# A nanobody on the LubX U-box, swap by swap

The surface this nanobody covered was a largely hydrophobic helical face, together with a neighbouring strand edge and an N-terminal loop. It belonged to the U-box domain of LubX, an E3 ubiquitin-protein ligase from Legionella pneumophila. None of these binders was made or tested; the structures and binding effects were all predicted.

Target sequence: TTPTMLTCPIDSGFLKDPVITPEGFVYNKSSILKWLETKKEDPQSRKPLTAKDLQPFPELLIIVNRFVETQTNY

Starting nanobody: QLQLVESGGGLVQAGGSLRLSCTASGRADFMGWFRQGPGKEREFVALIHWISGTTYYADSVKGRFTISRDNAKNTLYLQMNSLKSEDTAVYYCAALRVDLKEGTVYVYWGKGTRVTVSS

Predicted structure:
């Protein structure tokens, strides 16, 4: 089934605290920070990544989740 | 690969106006602007849903900034009025592609254009 909300590729759960990497991927902040404790790379692109590179985007939850929700209800 | 090219940055006095442009090499579901001021994290400024034209703004810029687009030129604009020193930042164009099947978002970034507001 198509998800009704955006999800995090690391934890497969709903996005709650979205951050964006330089490569353009979006993850839950807690999940990517835990990943970075042992691996210094973007999980999707495998390029070098540190916590300072993460860009918070809390507005994403309201704006894009509502858009996704309307598309999946048709 | 989606490429984004910003222009329009510069030096402007407080109270003044400036218009930023961003030309995209392809289509996106949303396009918008982020900015990064000195010693600060990058922050959301404005976003537009490309097809519908619905706009979204950060509270700090509402009433002063206007996001718009020209579909024929694949060009995004940010009109900045009543500029304040706290608006000084590198402004980044962003394009969002939403994968409805997976529920994920991918963000493309421009290289940024510098805006300096002098008092």
């Amino acid at each position: 089934t198509t998800p009704t909300m955006l999800t995090c590729p690391i934890d497969s759960g709903f996005l709650k605290d979205p951050v964006i990497t330089p490569e353009g991927f979006v993850y839950n902040k807690s999940s990517i920070l835990k990943w970075l404790e042992t691996k210094k790379e973007d999980p999707q692109s495998r390029k070098p990544l540190t916590a300072k590179d993460l860009q918070p985007f809390p507005e994403l939850l309201i704006i894009v989740n509502r858009f996704v929700e309307t598309q999946t209800n048709y | 690969q989606l490429q984004l090219v910003e222009s329009g940055g510069g030096l402007v006095q407080a109270g003044g106006s400036l218009r930023l442009s961003c030309t995209a090499s392809g289509r996106a579901d949303f396009m918008g602007w982020f900015r990064q001021g000195p010693g600060k994290e990058r922050e959301f400024v404005a976003l537009i849903h490309w097809i519908s034209g619905t706009t979204y703004y950060a509270d700090s810029v509402k009433g002063r900034f206007t996001i718009s687009r020209d579909n024929a030129k694949n060009t995004l604009y940010l009109q900045m009025n009543s500029l304040k020193s706290e608006d000084t930042a590198v402004y980044y164009c962003a394009a969002l592609r939403v994968d409805l099947k997976e529920g994920t978002v991918y963000v493309y970034w421009g290289k940024g254009t510098r805006v300096t507001v002098s008092s």

Numbering runs sequentially along each chain, without an antibody scheme, and residues belong to the binder unless marked as the target's.

In the starting model, F30 lay across target I63, V64 and F67, with L47, H49 and Y56 on the same helix. The long CDR3 loop covered the other side of the site: E102 and G103 made backbone hydrogen bonds to target T7, while V107 paired its backbone with target G24. This design served as the first lead.

## Step 1: Y106→R

Honestly, the Y106→R mutant looked like an improvement in the prediction, and it became the current lead. The tyrosine had rested against target E23, G24 and F25 and hydrogen-bonded to the backbone of target E23. Arginine kept that bond and still lay along target G24 and F25. A positive charge beside the target's glutamate may have helped, though no salt bridge appeared.

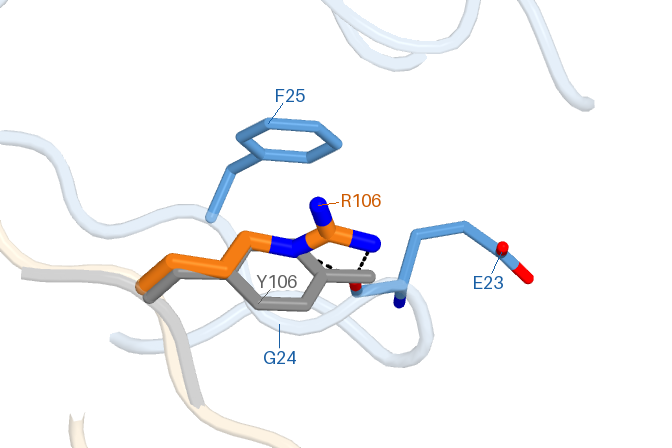
Y106→R beside target E23, G24 and F25, with the old side chain gray, the new one orange and the target residues blue. Each close-up shows one of several predicted models, with close polar atoms joined by dashes; some don't hold up in repeat predictions, and the text doesn't count them.

## Step 2: E102→R

In this binder, E102→R did not appreciably alter predicted binding, and the current lead stood. Either residue hydrogen-bonded to target T7 through the backbone, which probably explained why a full charge reversal mattered so little. Contacts elsewhere came and went without net benefit.

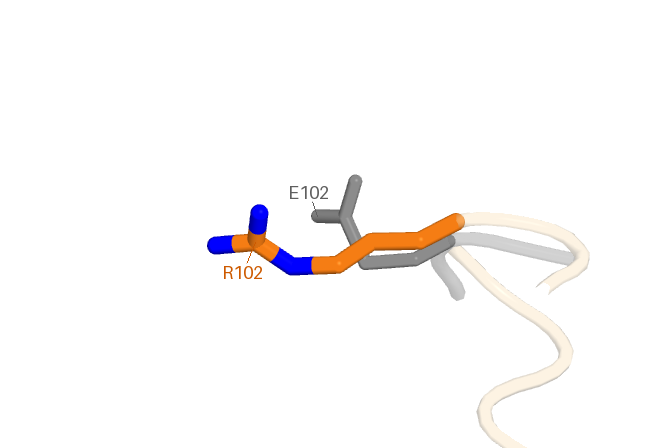
E102→R, with no target residue near enough to draw.

## Step 3: K101→H

With K101→H installed, the nanobody was predicted to be a roughly equivalent binder, so the lysine stayed. It had made no steady contact with the target, and histidine only grazed target T1 and P3. The position seemed too peripheral for that to matter.

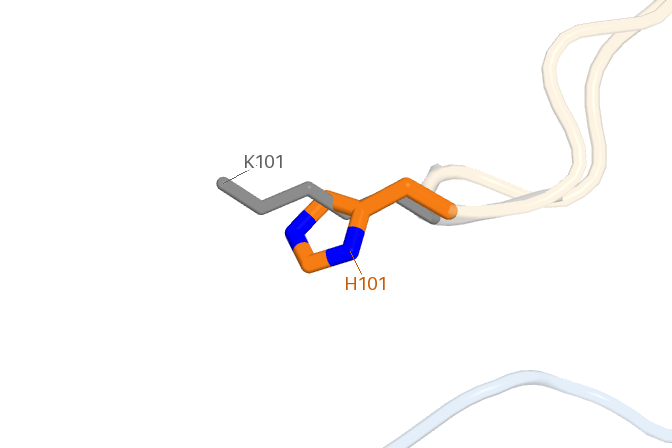
K101→H, with no target residue within drawing range.

## Step 4: R106→F

The R106→F variant roughly kept its predicted affinity and was not carried forward. Phenylalanine gave up the hydrogen bond to the backbone of target E23 but laid its ring against target E23, G24 and F25, while T104 picked up target P9. The bond was apparently dispensable, although the contacts did not explain why phenylalanine matched arginine when tyrosine had not.

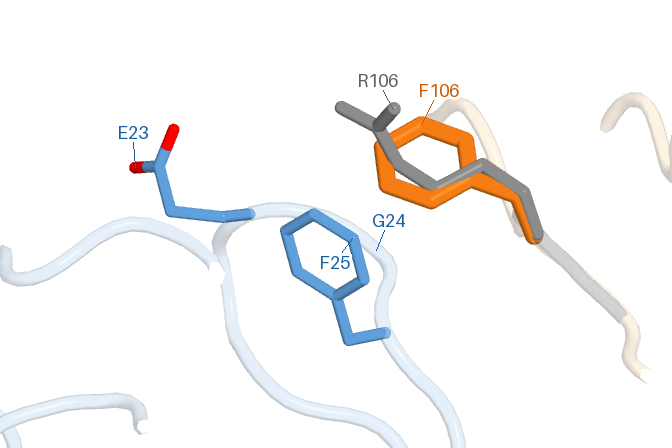
R106→F next to target E23, G24 and F25.

## Step 5: R106→L

The R106→L mutant looked like a step backward in the model, and arginine remained. Leucine still touched target G24 and F25, but it neither bonded to target E23, as arginine did, nor leaned on it, as phenylalanine had. Elsewhere, W109 left target I20. A short, branched side chain may have covered this stretch less well.

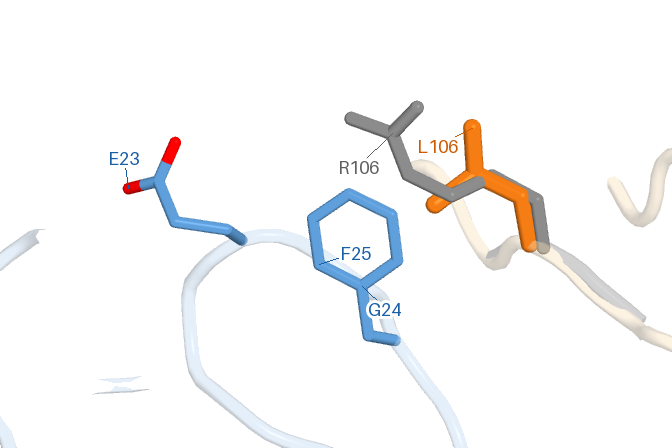
R106→L alongside target E23, G24 and F25.

## Step 6: H49→E/K101→E/E102→R

In this binder, H49→E/K101→E/E102→R boosted predicted binding, and all three swaps entered the current lead. Remarkably little moved: E49 touched target F67 as histidine had, position 101 still had no steady partner, and R102 kept the backbone bond to target T7. The visible gain was D29 settling against target F67.

E102→R alone had been neutral, which pointed to the other swaps or to the combination. The redistributed charge may have suited the target, but no single swap could take the credit.

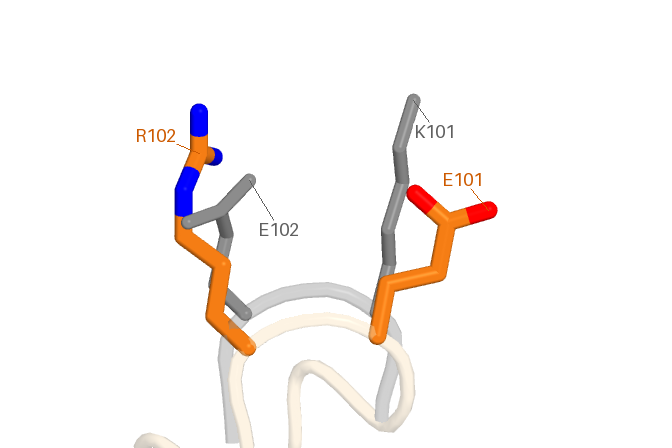
The K101→E and E102→R swaps, with no target residue close enough to show.

## Step 7: V105→M

With V105→M installed, the nanobody was predicted to be a slightly superior binder and became the current lead. Valine had touched target L6 and L60; methionine kept target L6 and reached target V64, while F34 came against target L60. A longer, flexible hydrophobic chain plausibly fitted the space between the target's loop and helix a little better.

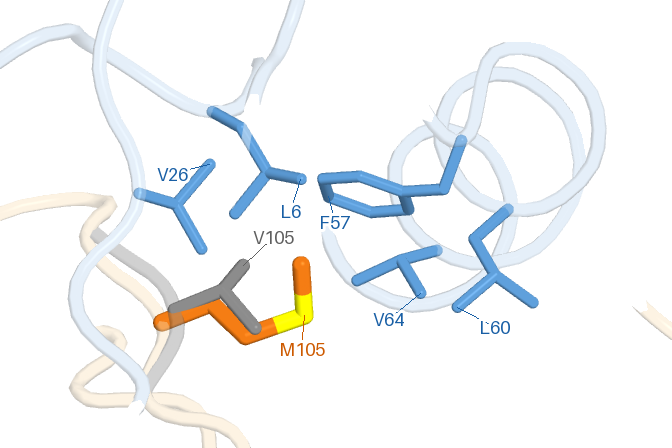
V105→M among target L6, V26, F57, L60 and V64.

## Step 8: R106→Q

The R106→Q variant lost predicted affinity and was dropped. Glutamine reproduced arginine's contacts, including the bond to the backbone of target E23, so that bond was evidently not sufficient. Charge could not be the whole story either, given phenylalanine's showing. Perhaps the site preferred a large, flat group to the smaller leucine or glutamine, though size alone would not account for tyrosine trailing arginine.

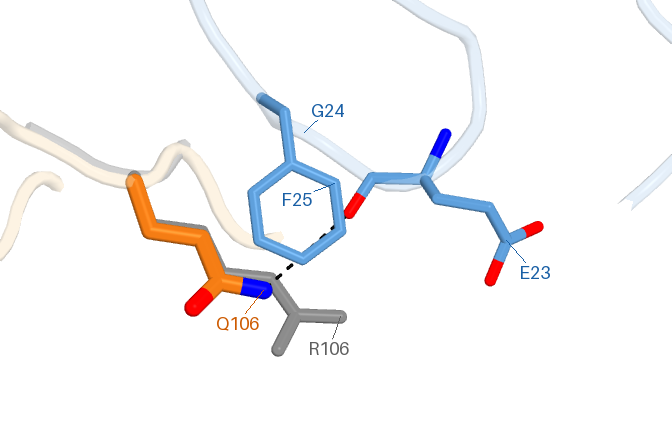
R106→Q near target E23, G24 and F25.

## Step 9: F30→D/L47→F/M105→V

Frankly, the F30→D/L47→F/M105→V mutant looked like a setback in the prediction, and the current lead held. Aspartate at 30 kept target I63 but lost target V64 and F67. F47 traded target L60 for target F57, and V105 touched target V26 in place of target V64. E49 left target F67 for a salt bridge with target R66.

Putting a small charged residue on a hydrophobic helix face was a likely cost, and the return to valine undid a slight gain, but their shares could not be separated.

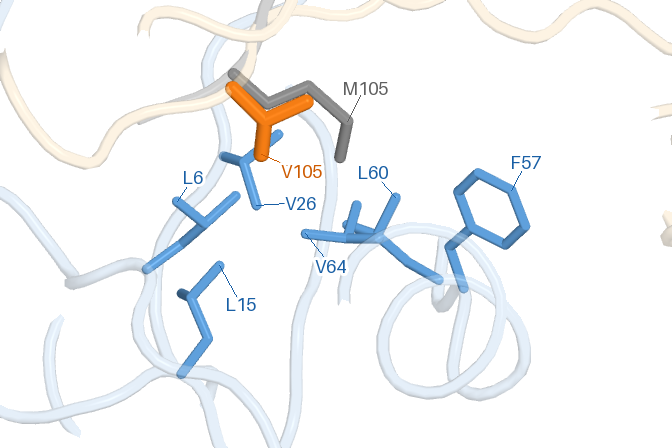
The M105→V swap amid target L6, L15, V26, F57, L60 and V64.

## Step 10: L47→I/E49→M/L96→W

In this binder, L47→I/E49→M/L96→W reduced predicted binding, and none of it was kept. Methionine spread over target I63, R66 and F67, tryptophan reached target F57 as well as target L60, and I47 shifted from target L60 to target F57. Meanwhile F30 lost target V64 and L100 lost target V68. The added bulk may have disturbed how the nanobody sat, or the charge at 49 may have been missed.

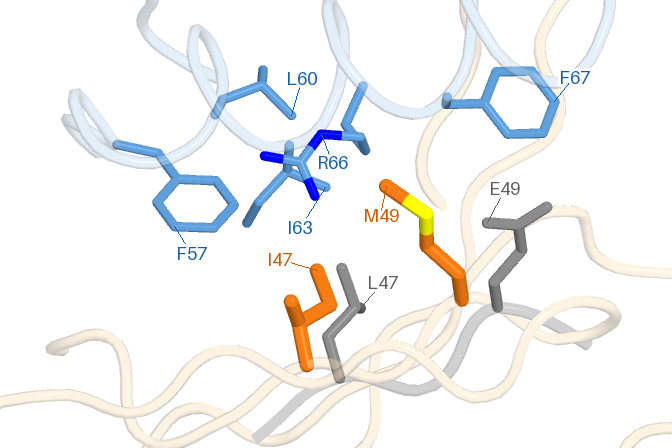
The L47→I and E49→M swaps facing target F57, L60, I63, R66 and F67.

## Step 11: V98→F

With V98→F in place, the nanobody was expected to be an inferior binder, so valine stayed. Valine had touched target F67, and phenylalanine added target V64. However, F30 lost target V64 and E49 lost target F67. The new ring seemed to compete with its neighbours for helix surface they had already covered.

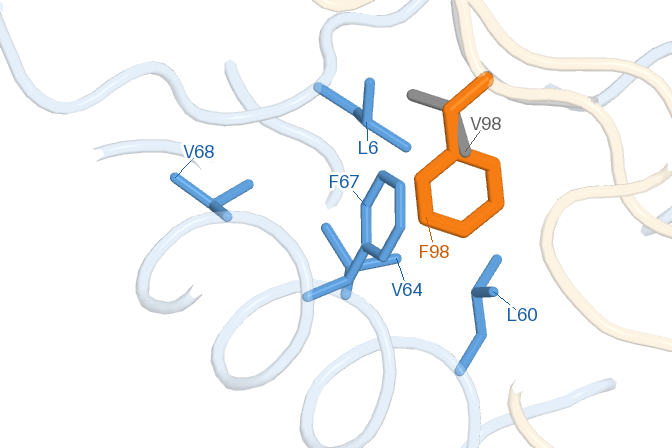
V98→F with target L6, L60, V64, F67 and V68.

## Step 12: F30→V

The F30→V variant lost a great deal of predicted affinity and was discarded. Where the ring had spanned target I63, V64 and F67, valine reached only target I63. E49 also came off target F67, and R102 lost its backbone bond to target T7. Hydrophobic character alone was apparently not enough here; the position seemed to need the ring's reach across adjacent turns of the helix.

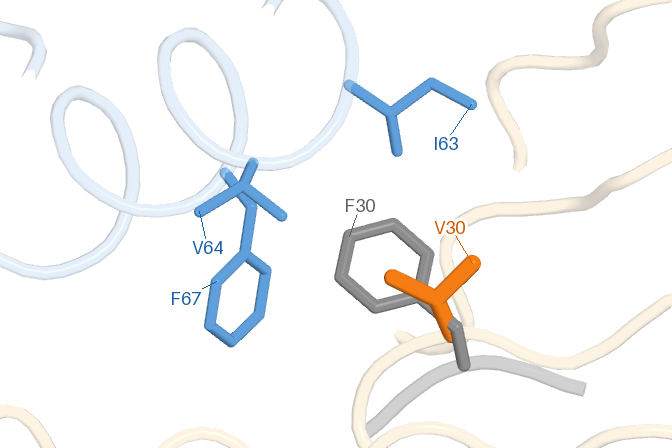
F30→V opposite target I63, V64 and F67.

## Step 13: R102→V

Honestly, the R102→V mutant looked like a wash in the model, and the current lead kept arginine. Valine made the same backbone hydrogen bond to target T7. Acidic, basic and hydrophobic residues had now all supported that bond, consistent with a position that worked through its main chain.

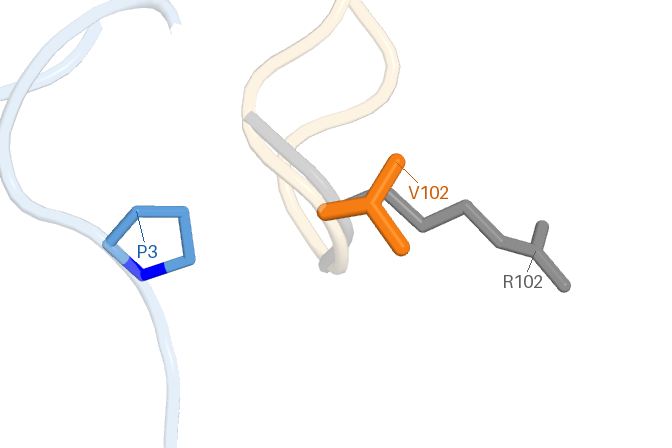
R102→V near target P3.

## Step 14: Y56→N/T104→M/R106→F

In this binder, Y56→N/T104→M/R106→F sharply reduced predicted binding, leaving the current lead in place. N56 still touched target I63 and M104 still touched target P9, while F106 again exchanged the hydrogen bond to target E23 for ring contact. Both D29 and V98 slipped off target F67.

R106→F had been neutral in an earlier lead, so suspicion fell on the other swaps or the combination. Losing the aromatic ring at 56 could have loosened the hold on the helix, but the contacts did not fully explain so large a drop.

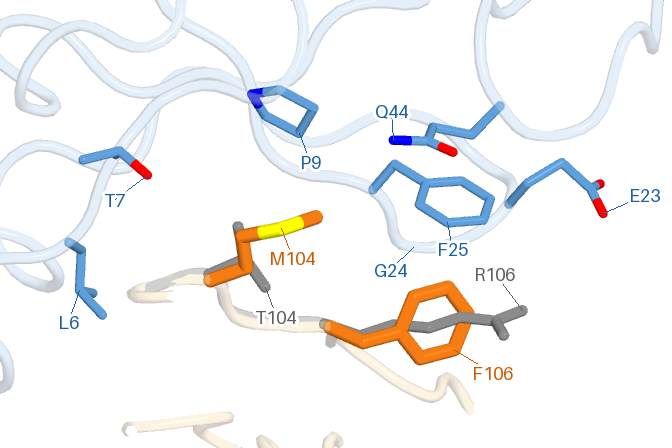
The T104→M and R106→F swaps with target L6, T7, P9, E23, G24, F25 and Q44.

## Step 15: E101→Y

With E101→Y installed, the nanobody came out as a comparable binder in the prediction, and glutamate was retained. Glutamate had merely brushed target T2 and P3, and tyrosine found no steady partner. This indifference, like that at 102, hinted that H49→E had mattered in step 6, although that swap was never made alone.

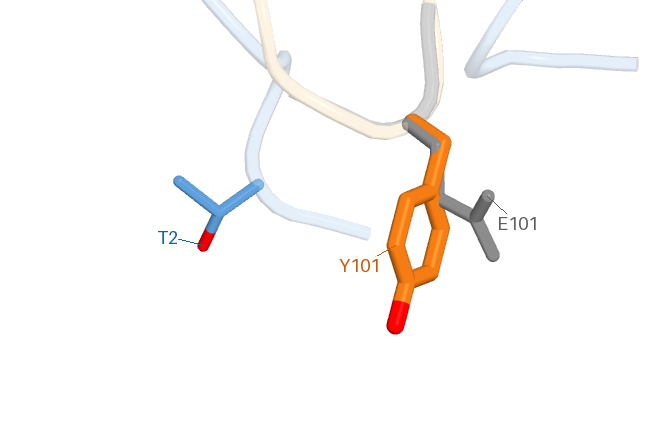
E101→Y near target T2.

## Step 16: V107→Y

The V107→Y variant suffered a large loss of predicted affinity and was set aside. Tyrosine kept valine's contact with target I20 and the backbone pairing with target G24, and it extended to target F57 and L60. At the same time, F30 lost target V64, F34 lost target L60 and F44 lost target E59. The ring probably acted as a wedge, making contacts of its own while easing other residues off the helix.

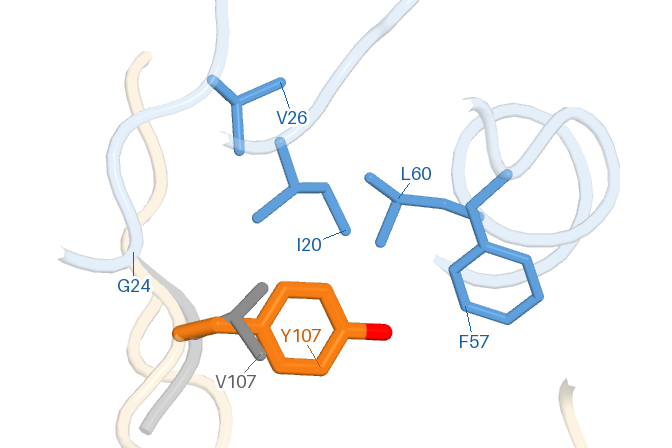
V107→Y among target I20, G24, V26, F57 and L60.

## Step 17: T104→L

The T104→L mutant looked like a draw in the prediction, so threonine stayed. Both side chains rested on target P9, suggesting that the hydroxyl was not needed. F34 lost target L60 here too, as it had in both neutral and poorer variants, which made that contact an unreliable guide to the outcome.

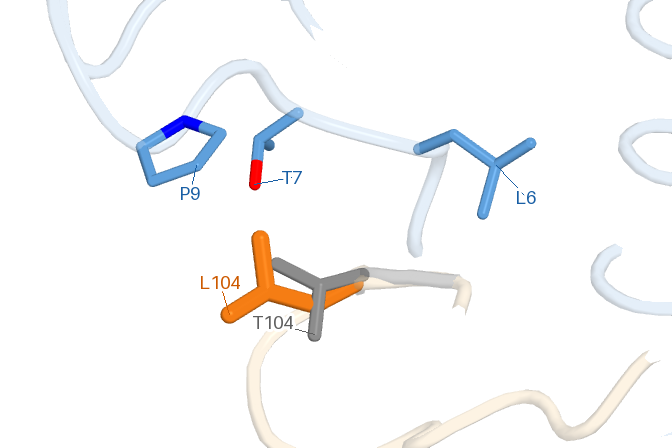
T104→L beside target L6, T7 and P9.

## Step 18: F30→Y/I51→S/V98→I

In this binder, F30→Y/I51→S/V98→I weakened modelled binding, and the current lead was unchanged. Y30 held target I63 but lost target V64 and F67. I98 stayed on target F67, and position 51 had no steady target contact before or after. D29 and E49 left target F67, while E49 formed a salt bridge and T54 a hydrogen bond with target R66.

The new polar contacts apparently did not compensate. Tyrosine's hydroxyl may have been unwelcome on the hydrophobic patch, though the other swaps could also have contributed.

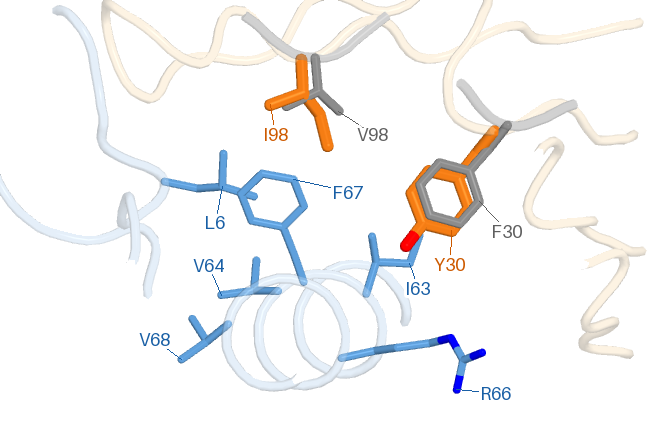
The F30→Y and V98→I swaps with target L6, I63, V64, R66, F67 and V68.

## Step 19: G103→N/R106→I/V107→D

With G103→N/R106→I/V107→D installed, the nanobody was predicted to be a far inferior binder and was not kept. In the current lead, these positions had hydrogen-bonded to the backbones of target T7, E23 and G24, respectively. The variant could not be placed reliably on the target, so its contacts could not be read. Losing glycine's backbone freedom, shortening residue 106 and setting a charge against target I20 were all plausible costs.

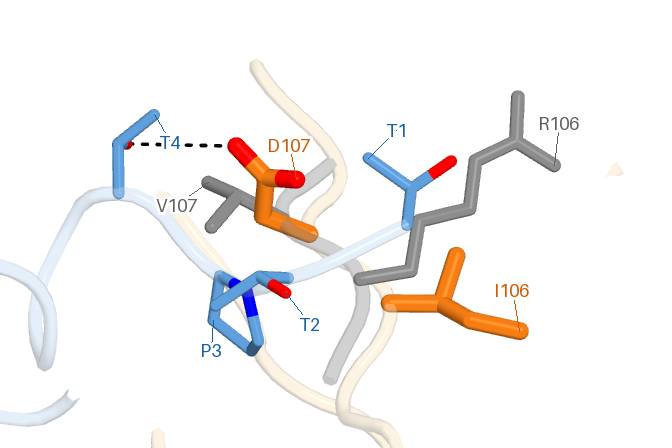
The R106→I and V107→D swaps, with the old binder laid onto the new pose and target T1, T2, P3 and T4 drawn.

## The final design and what the target wanted

The best design was the lead from step 7, carrying H49→E/K101→E/E102→R/V105→M/Y106→R. It was predicted to bind far better than the start, with moderate confidence in the modelled interface.

Final nanobody: QLQLVESGGGLVQAGGSLRLSCTASGRADFMGWFRQGPGKEREFVALIEWISGTTYYADSVKGRFTISRDNAKNTLYLQMNSLKSEDTAVYYCAALRVDLERGTMRVYWGKGTRVTVSS

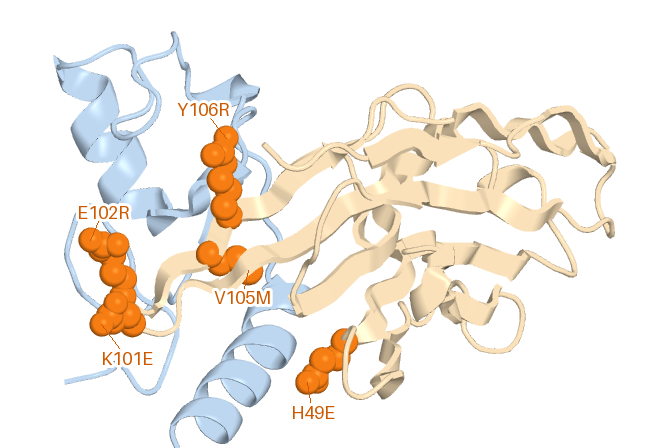
The whole final complex, with the target pale blue, the binder pale orange and the side chains that differ from the start as orange spheres.

On the helix, the predictions favored well-fitted hydrophobic cover for target L60, I63, V64 and F67. Phenylalanine at 30 was central: valine was far worse, and combinations containing aspartate or tyrosine there also fell behind. L47, Y56, L96 and a compact V98 surrounded it, and methionine at 105 had a slight edge over valine. Glutamate at 49, against target F67, was favored only as part of a combination.

Along the strand and loop, the predictions favored designs that kept the backbone pairing of G103 with target T7 and of V107 with target G24, with a small hydrophobic side chain at 107 against target I20. Position 106 did best with arginine, or about equally with phenylalanine as a single swap, and less well with tyrosine, leucine or glutamine. Positions 101, 102 and 104 tolerated every single swap tried.

The changes to avoid, on these predictions, were shrinking residue 30 and putting aromatic bulk at 98 or 107, where a larger side chain touched more of the target but cost its neighbours their hold on the helix.